# Reading a minibinder interface on a DUF4250 protein

The target, a DUF4250 domain-containing protein: MMDLSNVRNFDSVILLGIVNEKLRLECDSLDELISTYEMDIEHLVGKLDVLGYQYDPLTNQFKAYAR

The starting 94-residue minibinder: SILDFIRSLADNLGNEELREQLEKMYEAVMNGEDIDDLQEEILKILKKKDKEEVYSQIRLIEAKIDTLEGKERKFASKLLDVFAEAYQIIQENQ

Co-folded model of the target and the binder:
Amino acid sequence: MMDLSNVRNFDSVILLGIVNEKLRLECDSLDELISTYEMDIEHLVGKLDVLGYQYDPLTNQFKAYAR
Amino acid sequence: SILDFIRSLADNLGNEELREQLEKMYEAVMNGEDIDDLQEEILKILKKKDKEEVYSQIRLIEAKIDTLEGKERKFASKLLDVFAEAYQIIQENQ
């Protein structure tokens, strides 16, 4: 099982792809993802927000948003 | 095909052992078998490779995932995991 417990220095573009595939195939929600991989929700959400992506509960994916 | 894709990734990285391990991982996923040991062996190979070459393969894997469903998508998703982990390790050591 991949270690996602420390994403501070993880490449954000790669992290986006990893997280979205786990949400598609393994986890039914962001909370489940965080719990399963023991992630820091603030760090994950923050990194992907800087990239221009926010979690969309309707699709269970991080989606690009207009700034 | 997914086997042609695997051979392409191994050829791009110039590593026959990588090709063999990737094919074993593919068969294990298709058979519902545990892949942890195979992912660890692949990680050992990848973390010795050039960072930018590994990154370019990650982009190819991501594009390939978008075309797949079912067990083949599961395989490609697990492949992305090990390549991404290798990239992160290489980056942390530089």
């Amino acid at each position: 099982m991949m270690d996602l417990s420390n994403v501070r220095n993880f490449d954000s573009v790669i992290l986006l792809g990893i997280v979205n595939e786990k949400l598609r195939l393994e986890c039914d929600s962001l909370d489940e993802l965080i719990s399963t991989y023991e992630m820091d929700i603030e760090h994950l959400v923050g990194k992907l927000d800087v990239l221009g992506y926010q979690y969309d509960p309707l699709t269970n994916q991080f989606k690009a948003y207009a700034r | 095909s997914i086997l042609d894709f695997i051979r392409s990734l191994a050829d791009n990285l110039g590593n026959e052992e990588l090709r063999e391990q990737l094919e074993k991982m593919y068969e294990a996923v298709m058979n519902g078998e545990d892949i942890d040991d195979l992912q660890e062996e692949i990680l050992k190979i990848l973390k010795k490779k050039d960072k930018e070459e590994v990154y370019s393969q990650i982009r190819l894997i991501e594009a390939k995932i978008d075309t797949l469903e079912g067990k083949e998508r599961k395989f490609a998703s697990k492949l992305l995991d090990v390549f991404a982990e290798a990239y992160q390790i290489i980056q942390e050591n530089q």

The site combines the target's helical residues V13, I14, G17, I18, E21, K22, R24 and L25 with its loop residues M2, N9, F10 and D11. Binder helices 4 and 5 lie against it. All structures and effects here come from computer prediction rather than measurement. Each round makes swaps in the binder's current lead, initially the starting design.

## Helix 5 and its neighbours

Round 1 tries R59K + L80N. R59, on helix 4, grazes target V13, while L80, on helix 5, packs against target I18. Predicted affinity decreases. K59 has no lasting contact, and although N80 still meets I18, a polar amide is probably a poorer partner for that hydrocarbon side chain.

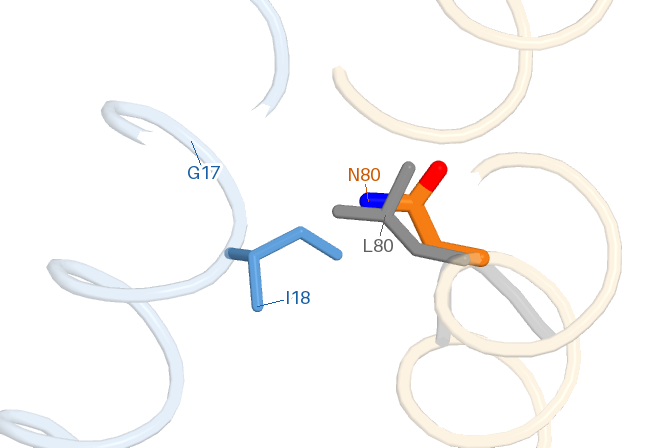
L80N near target G17 and I18, with the old side chain gray, the new one orange and target residues blue. Dashes in these pictures mark polar contacts in a single prediction; the text counts only contacts that most of the models share.

Round 2 brings R73K + D81E, both on helix 5. R73 forms a salt bridge with target E21 and rests against the like-charged R24. D81 bridges to target K22, touches M2 and lies near E26. Predicted affinity falls sharply, and no reliable pose emerges. Both charges are preserved, so side-chain reach and shape may matter too.

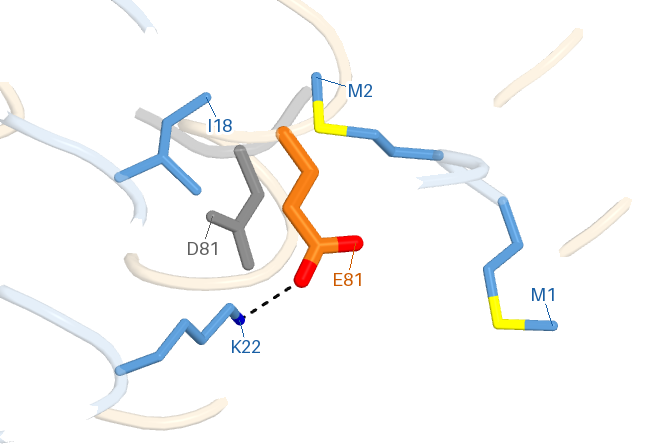
D81E with target M1, M2, I18 and K22.

In round 3, Y87L + Q88F replaces helix 5 residues that lie on target I14 and F10, respectively. The variant comes out far behind in the prediction. L87 hardly reaches I14, F88 packs against target N9 and F10, and binder Q91 loses its hydrogen bond to the N9 backbone. The new packing apparently cannot offset those losses.

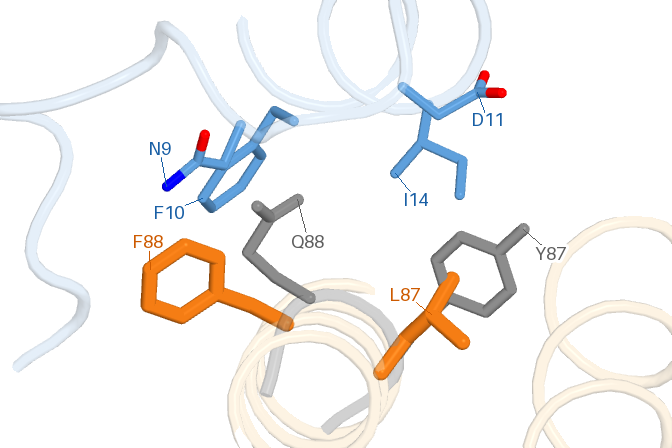
Y87L and Q88F with target N9, F10, D11 and I14.

Round 4, L80F + D81Y, puts rings in place of the leucine on target I18 and the aspartate paired with target K22. This is predicted to impair binding severely. With no dependable pose, crowding by adjacent rings and loss of the salt bridge remain only possible explanations.

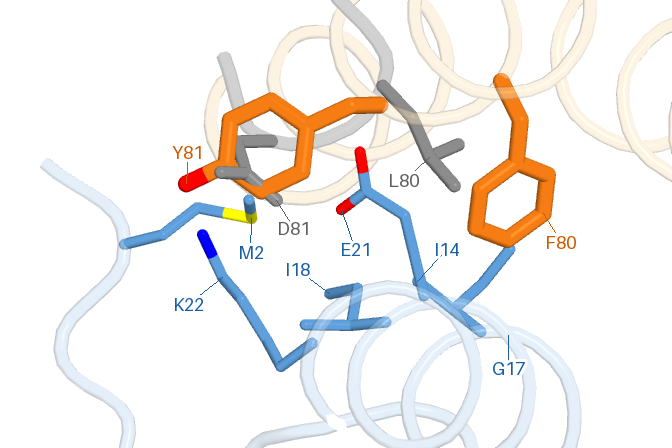
L80F and D81Y with target M2, I14, G17, I18, E21 and K22.

Round 5 tests R7K + E85M. R7, on helix 1, makes no steady target contact, and E85, on helix 5, only brushes target M2. Predicted affinity increases, making this the current lead. K7 stays out of contact, while M85 packs against M2. A flexible nonpolar chain plausibly suits the target's methionine better than a carboxylate, though the swaps are not tested separately.

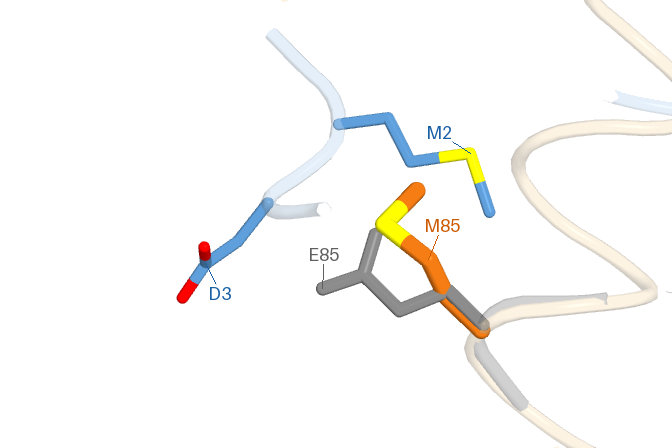
E85M beside target M2 and D3.

## Around target M2, I18 and E21

Round 6 pairs Q39K + A84G. Q39, on helix 3, has no regular target partner, whereas A84, on helix 5, sits on target I18. The predicted affinity drops steeply. K39 finds no partner either, and G84 merely skims target M2, F10, I14 and I18, although binder L80 gains contact with G17. Glycine probably leaves a gap and loosens the helix.

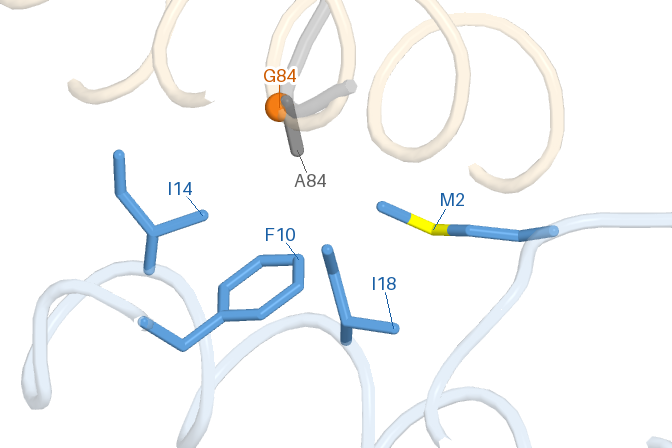
A84G with target M2, F10, I14 and I18.

Round 7 is D81L + M85V. Both old residues touch target M2, and D81 also pairs with target K22. The prediction puts this variant well behind. L81 packs on M2 and I18 without the salt bridge, and V85 retains M2. Binder D36, Q39 and L43 now reach the target's N-terminus, while A84 leaves I18, suggesting a shifted, poorer fit.

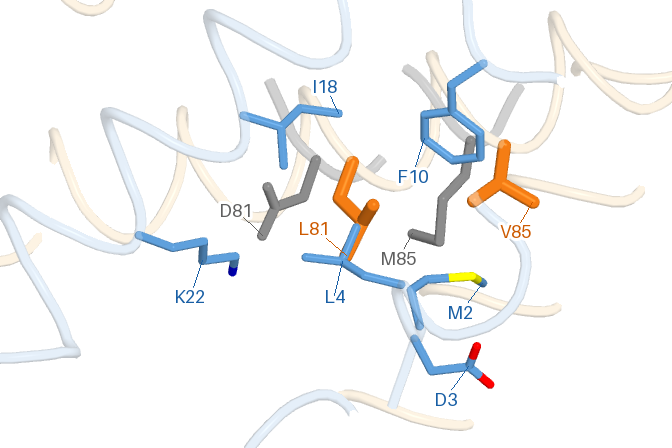
D81L and M85V with target M2, D3, L4, F10, I18 and K22.

Round 8 combines L80Y + D81L, again replacing the leucine on target I18 and the aspartate at target M2 and K22. Predicted affinity rises, and both swaps join the current lead. Y80 covers target G17, I18 and E21, while L81 packs on I18, E21 and K22. Binder R59 settles on V13, and binder S77 packs against and hydrogen-bonds to E21.

The salt bridges from binder R73, K78 and D81 disappear, so broader packing seems to outweigh them. Target G17 has no side chain, which may leave room for a ring. D81L also appears in round 7, so its value probably depends on its neighbours.

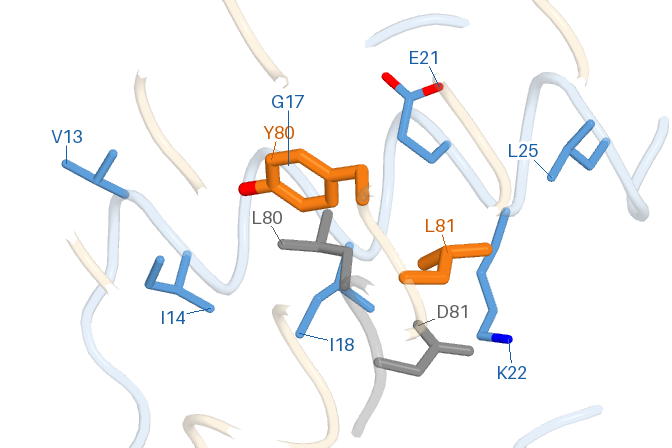
L80Y and D81L with target V13, I14, G17, I18, E21, K22 and L25.

## Helix 4 and the patch around target G17

Round 9 introduces L22M + R59L. L22, on helix 2, has no stable target contact, and R59 now rests on target V13. The pair is predicted to impair binding. M22 remains uninvolved, and L59 only grazes V13. Arginine may span this gap better than either leucine or the earlier lysine.

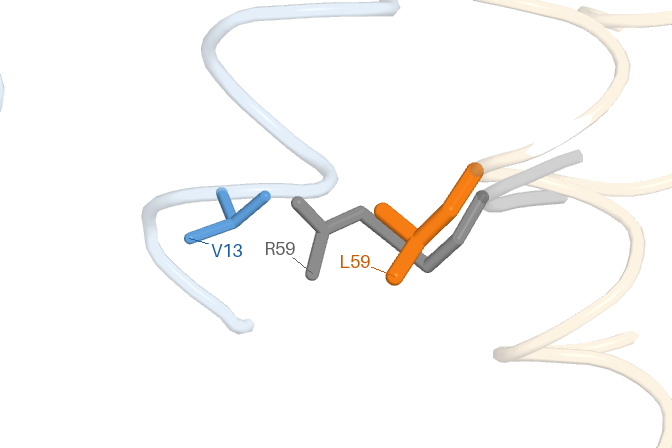
R59L beside target V13.

In round 10, K74Y + Y80W changes a helix 5 lysine that brushes target L25 and the tyrosine over target G17, I18 and E21. Predicted affinity decreases greatly, leaving no trustworthy pose. Tryptophan might be too bulky for this patch, but Y74 could also be responsible.

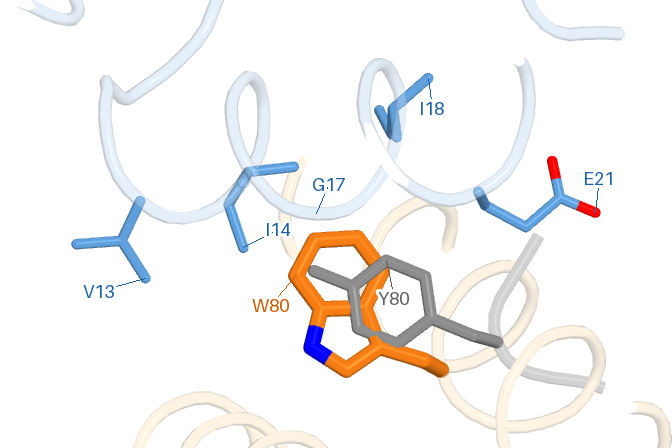
Y80W with target V13, I14, G17, I18 and E21.

Round 11 applies Y55R + Y80F. Y55, on helix 4, packs against target I14, and Y80 covers the G17 patch. This design comes out behind in the prediction. F80 keeps the tyrosine's partners, but R55 only skims target D11 and V13. Binder R59 and I65 also lose V13 and E21, respectively. Weaker helix 4 packing is a likely cause, though the missing hydroxyl at 80 may contribute.

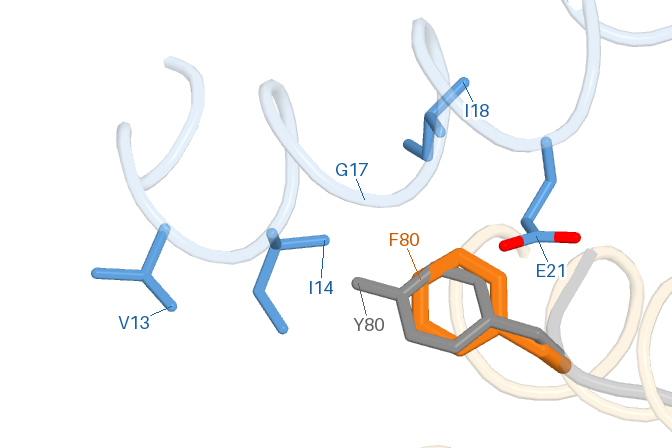
Y80F with target V13, I14, G17, I18 and E21.

Round 12 tries E23K + I58A. E23, on helix 2, lacks a steady target contact, while I58, on helix 4, packs on target I14. The swaps are predicted to improve binding and are carried into the current lead. Neither new residue holds a target contact. Binder Q88 gains I14, and S77 stops packing on E21 while keeping its hydrogen bond. These contacts do not clearly explain the gain.

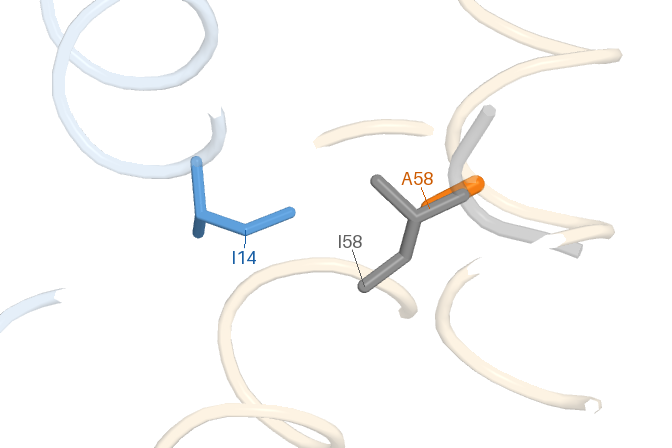
I58A beside target I14.

## Along helix 5, from target L25 to D11

Round 13 tests E20K + L81D. E20, on helix 2, has no consistent target partner, and L81 lies across target I18, E21 and K22. Predicted affinity plunges, and the binder cannot be placed with confidence. Aspartate is tolerated beside the original L80, but beside Y80 it may put charge into a tightly packed patch near E21.

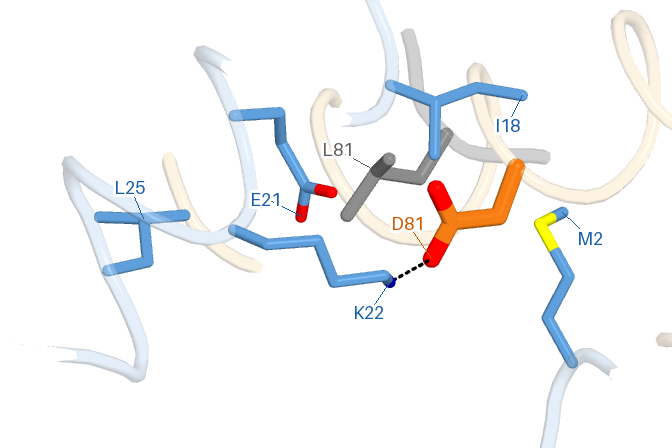
L81D with target M2, I18, E21, K22 and L25.

Round 14 makes K78V + A84V. K78 lightly touches target L25, and A84 sits on target I18. A large loss of affinity is predicted, with no credible pose. Valine branches close to the backbone and favors helices less than alanine does. Together with the glycine result, this suggests that position 84 suits a small helix former, although neither swap there is isolated.

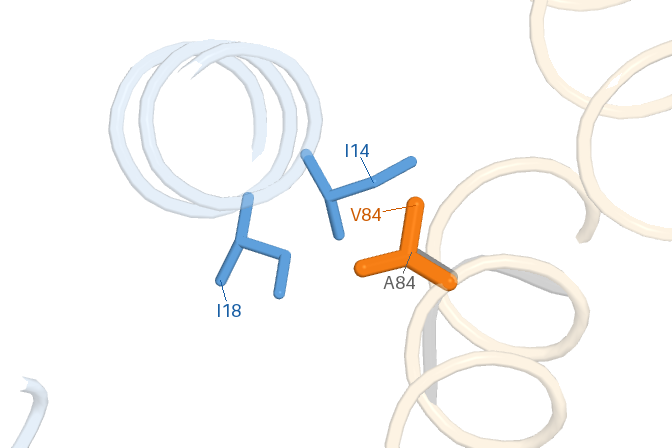
A84V with target I14 and I18, the variant overlaid on the earlier design's pose.

Round 15 is R73I + S77R. R73 lies near the like-charged target R24, while S77 hydrogen-bonds to target E21 and touches L25. The variant falls far behind in the prediction. I73 makes no steady contact. R77 packs on E21, R24 and L25 and forms a salt bridge with E21, but brings its charge close to R24. Binder I65 loses E21, while L81 gains M2. Repulsion and bulk may outweigh the new bridge.

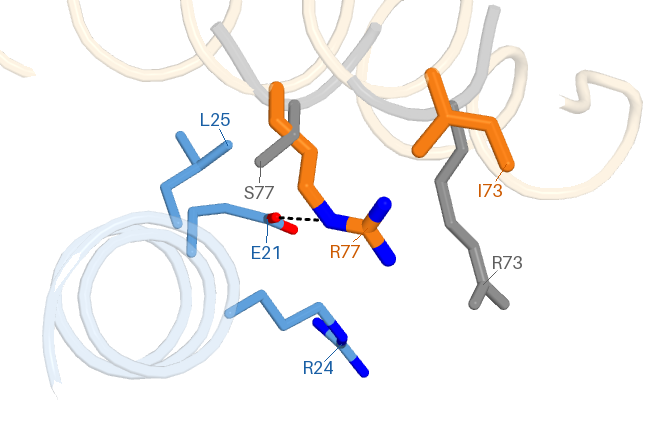
R73I and S77R with target E21, R24 and L25.

In round 16, K74V + Y87R replaces the lysine grazing target L25 and the tyrosine lying on target D11 and I14. Predicted affinity falls heavily, and no convincing pose is found. Arginine could in principle pair with D11, but, like leucine earlier, it may cover I14 less well than a ring.

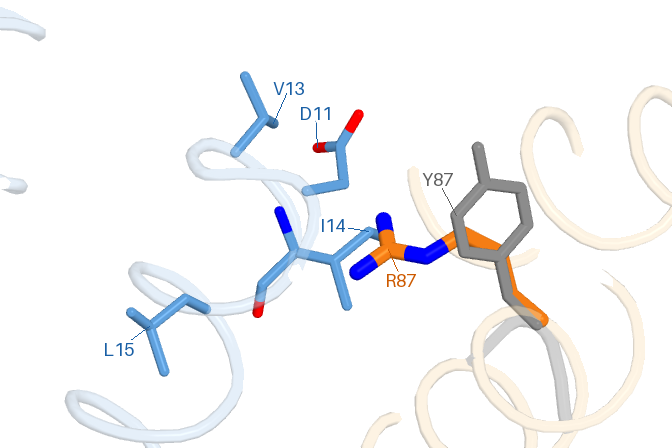
Y87R with target D11, V13, I14 and L15, the variant overlaid on the earlier design's pose.

## What the target asks of a binder

The best design is the round 12 lead, carrying R7K + E23K + I58A + L80Y + D81L + E85M. It comes out far ahead of the start in the prediction, with a confidently modelled interface.

Its sequence: SILDFIKSLADNLGNEELREQLKKMYEAVMNGEDIDDLQEEILKILKKKDKEEVYSQARLIEAKIDTLEGKERKFASKLYLVFAMAYQIIQENQ

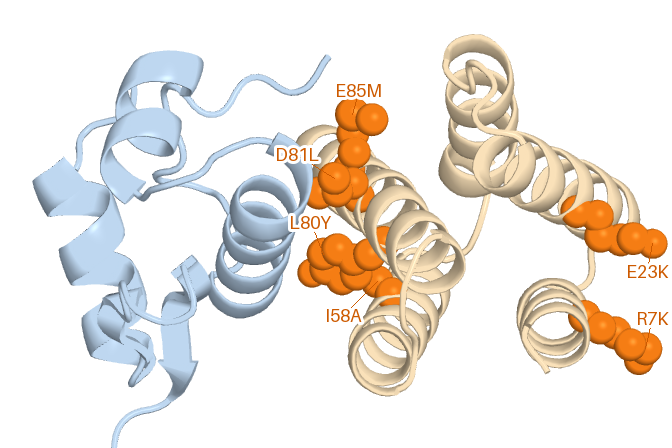
The final complex, with the target pale blue, the binder pale orange and side chains that differ from the start as orange spheres.

The predictions favor a largely nonpolar centre on helix 5: tyrosine at 80 and leucine at 81 together over target G17, I18, E21 and K22, alanine at 84 against I18, and methionine at 85 against M2. Binder Y55 and Y87 cover target I14 with rings, while position 58 can be small. Binder R59 supplies reach to V13, and I65 packs on E21.

Around that centre, they favor neutral polar side chains: binder S77 hydrogen-bonding to target E21, and Q88 and Q91 to the backbone of target D11 and N9.

Every swap came paired, so the cautions are inferences. The predictions argue against glycine or valine at 84, asparagine or tryptophan at 80, aspartate at 81 beside Y80, arginine at 77, and removing the rings at 55 or 87.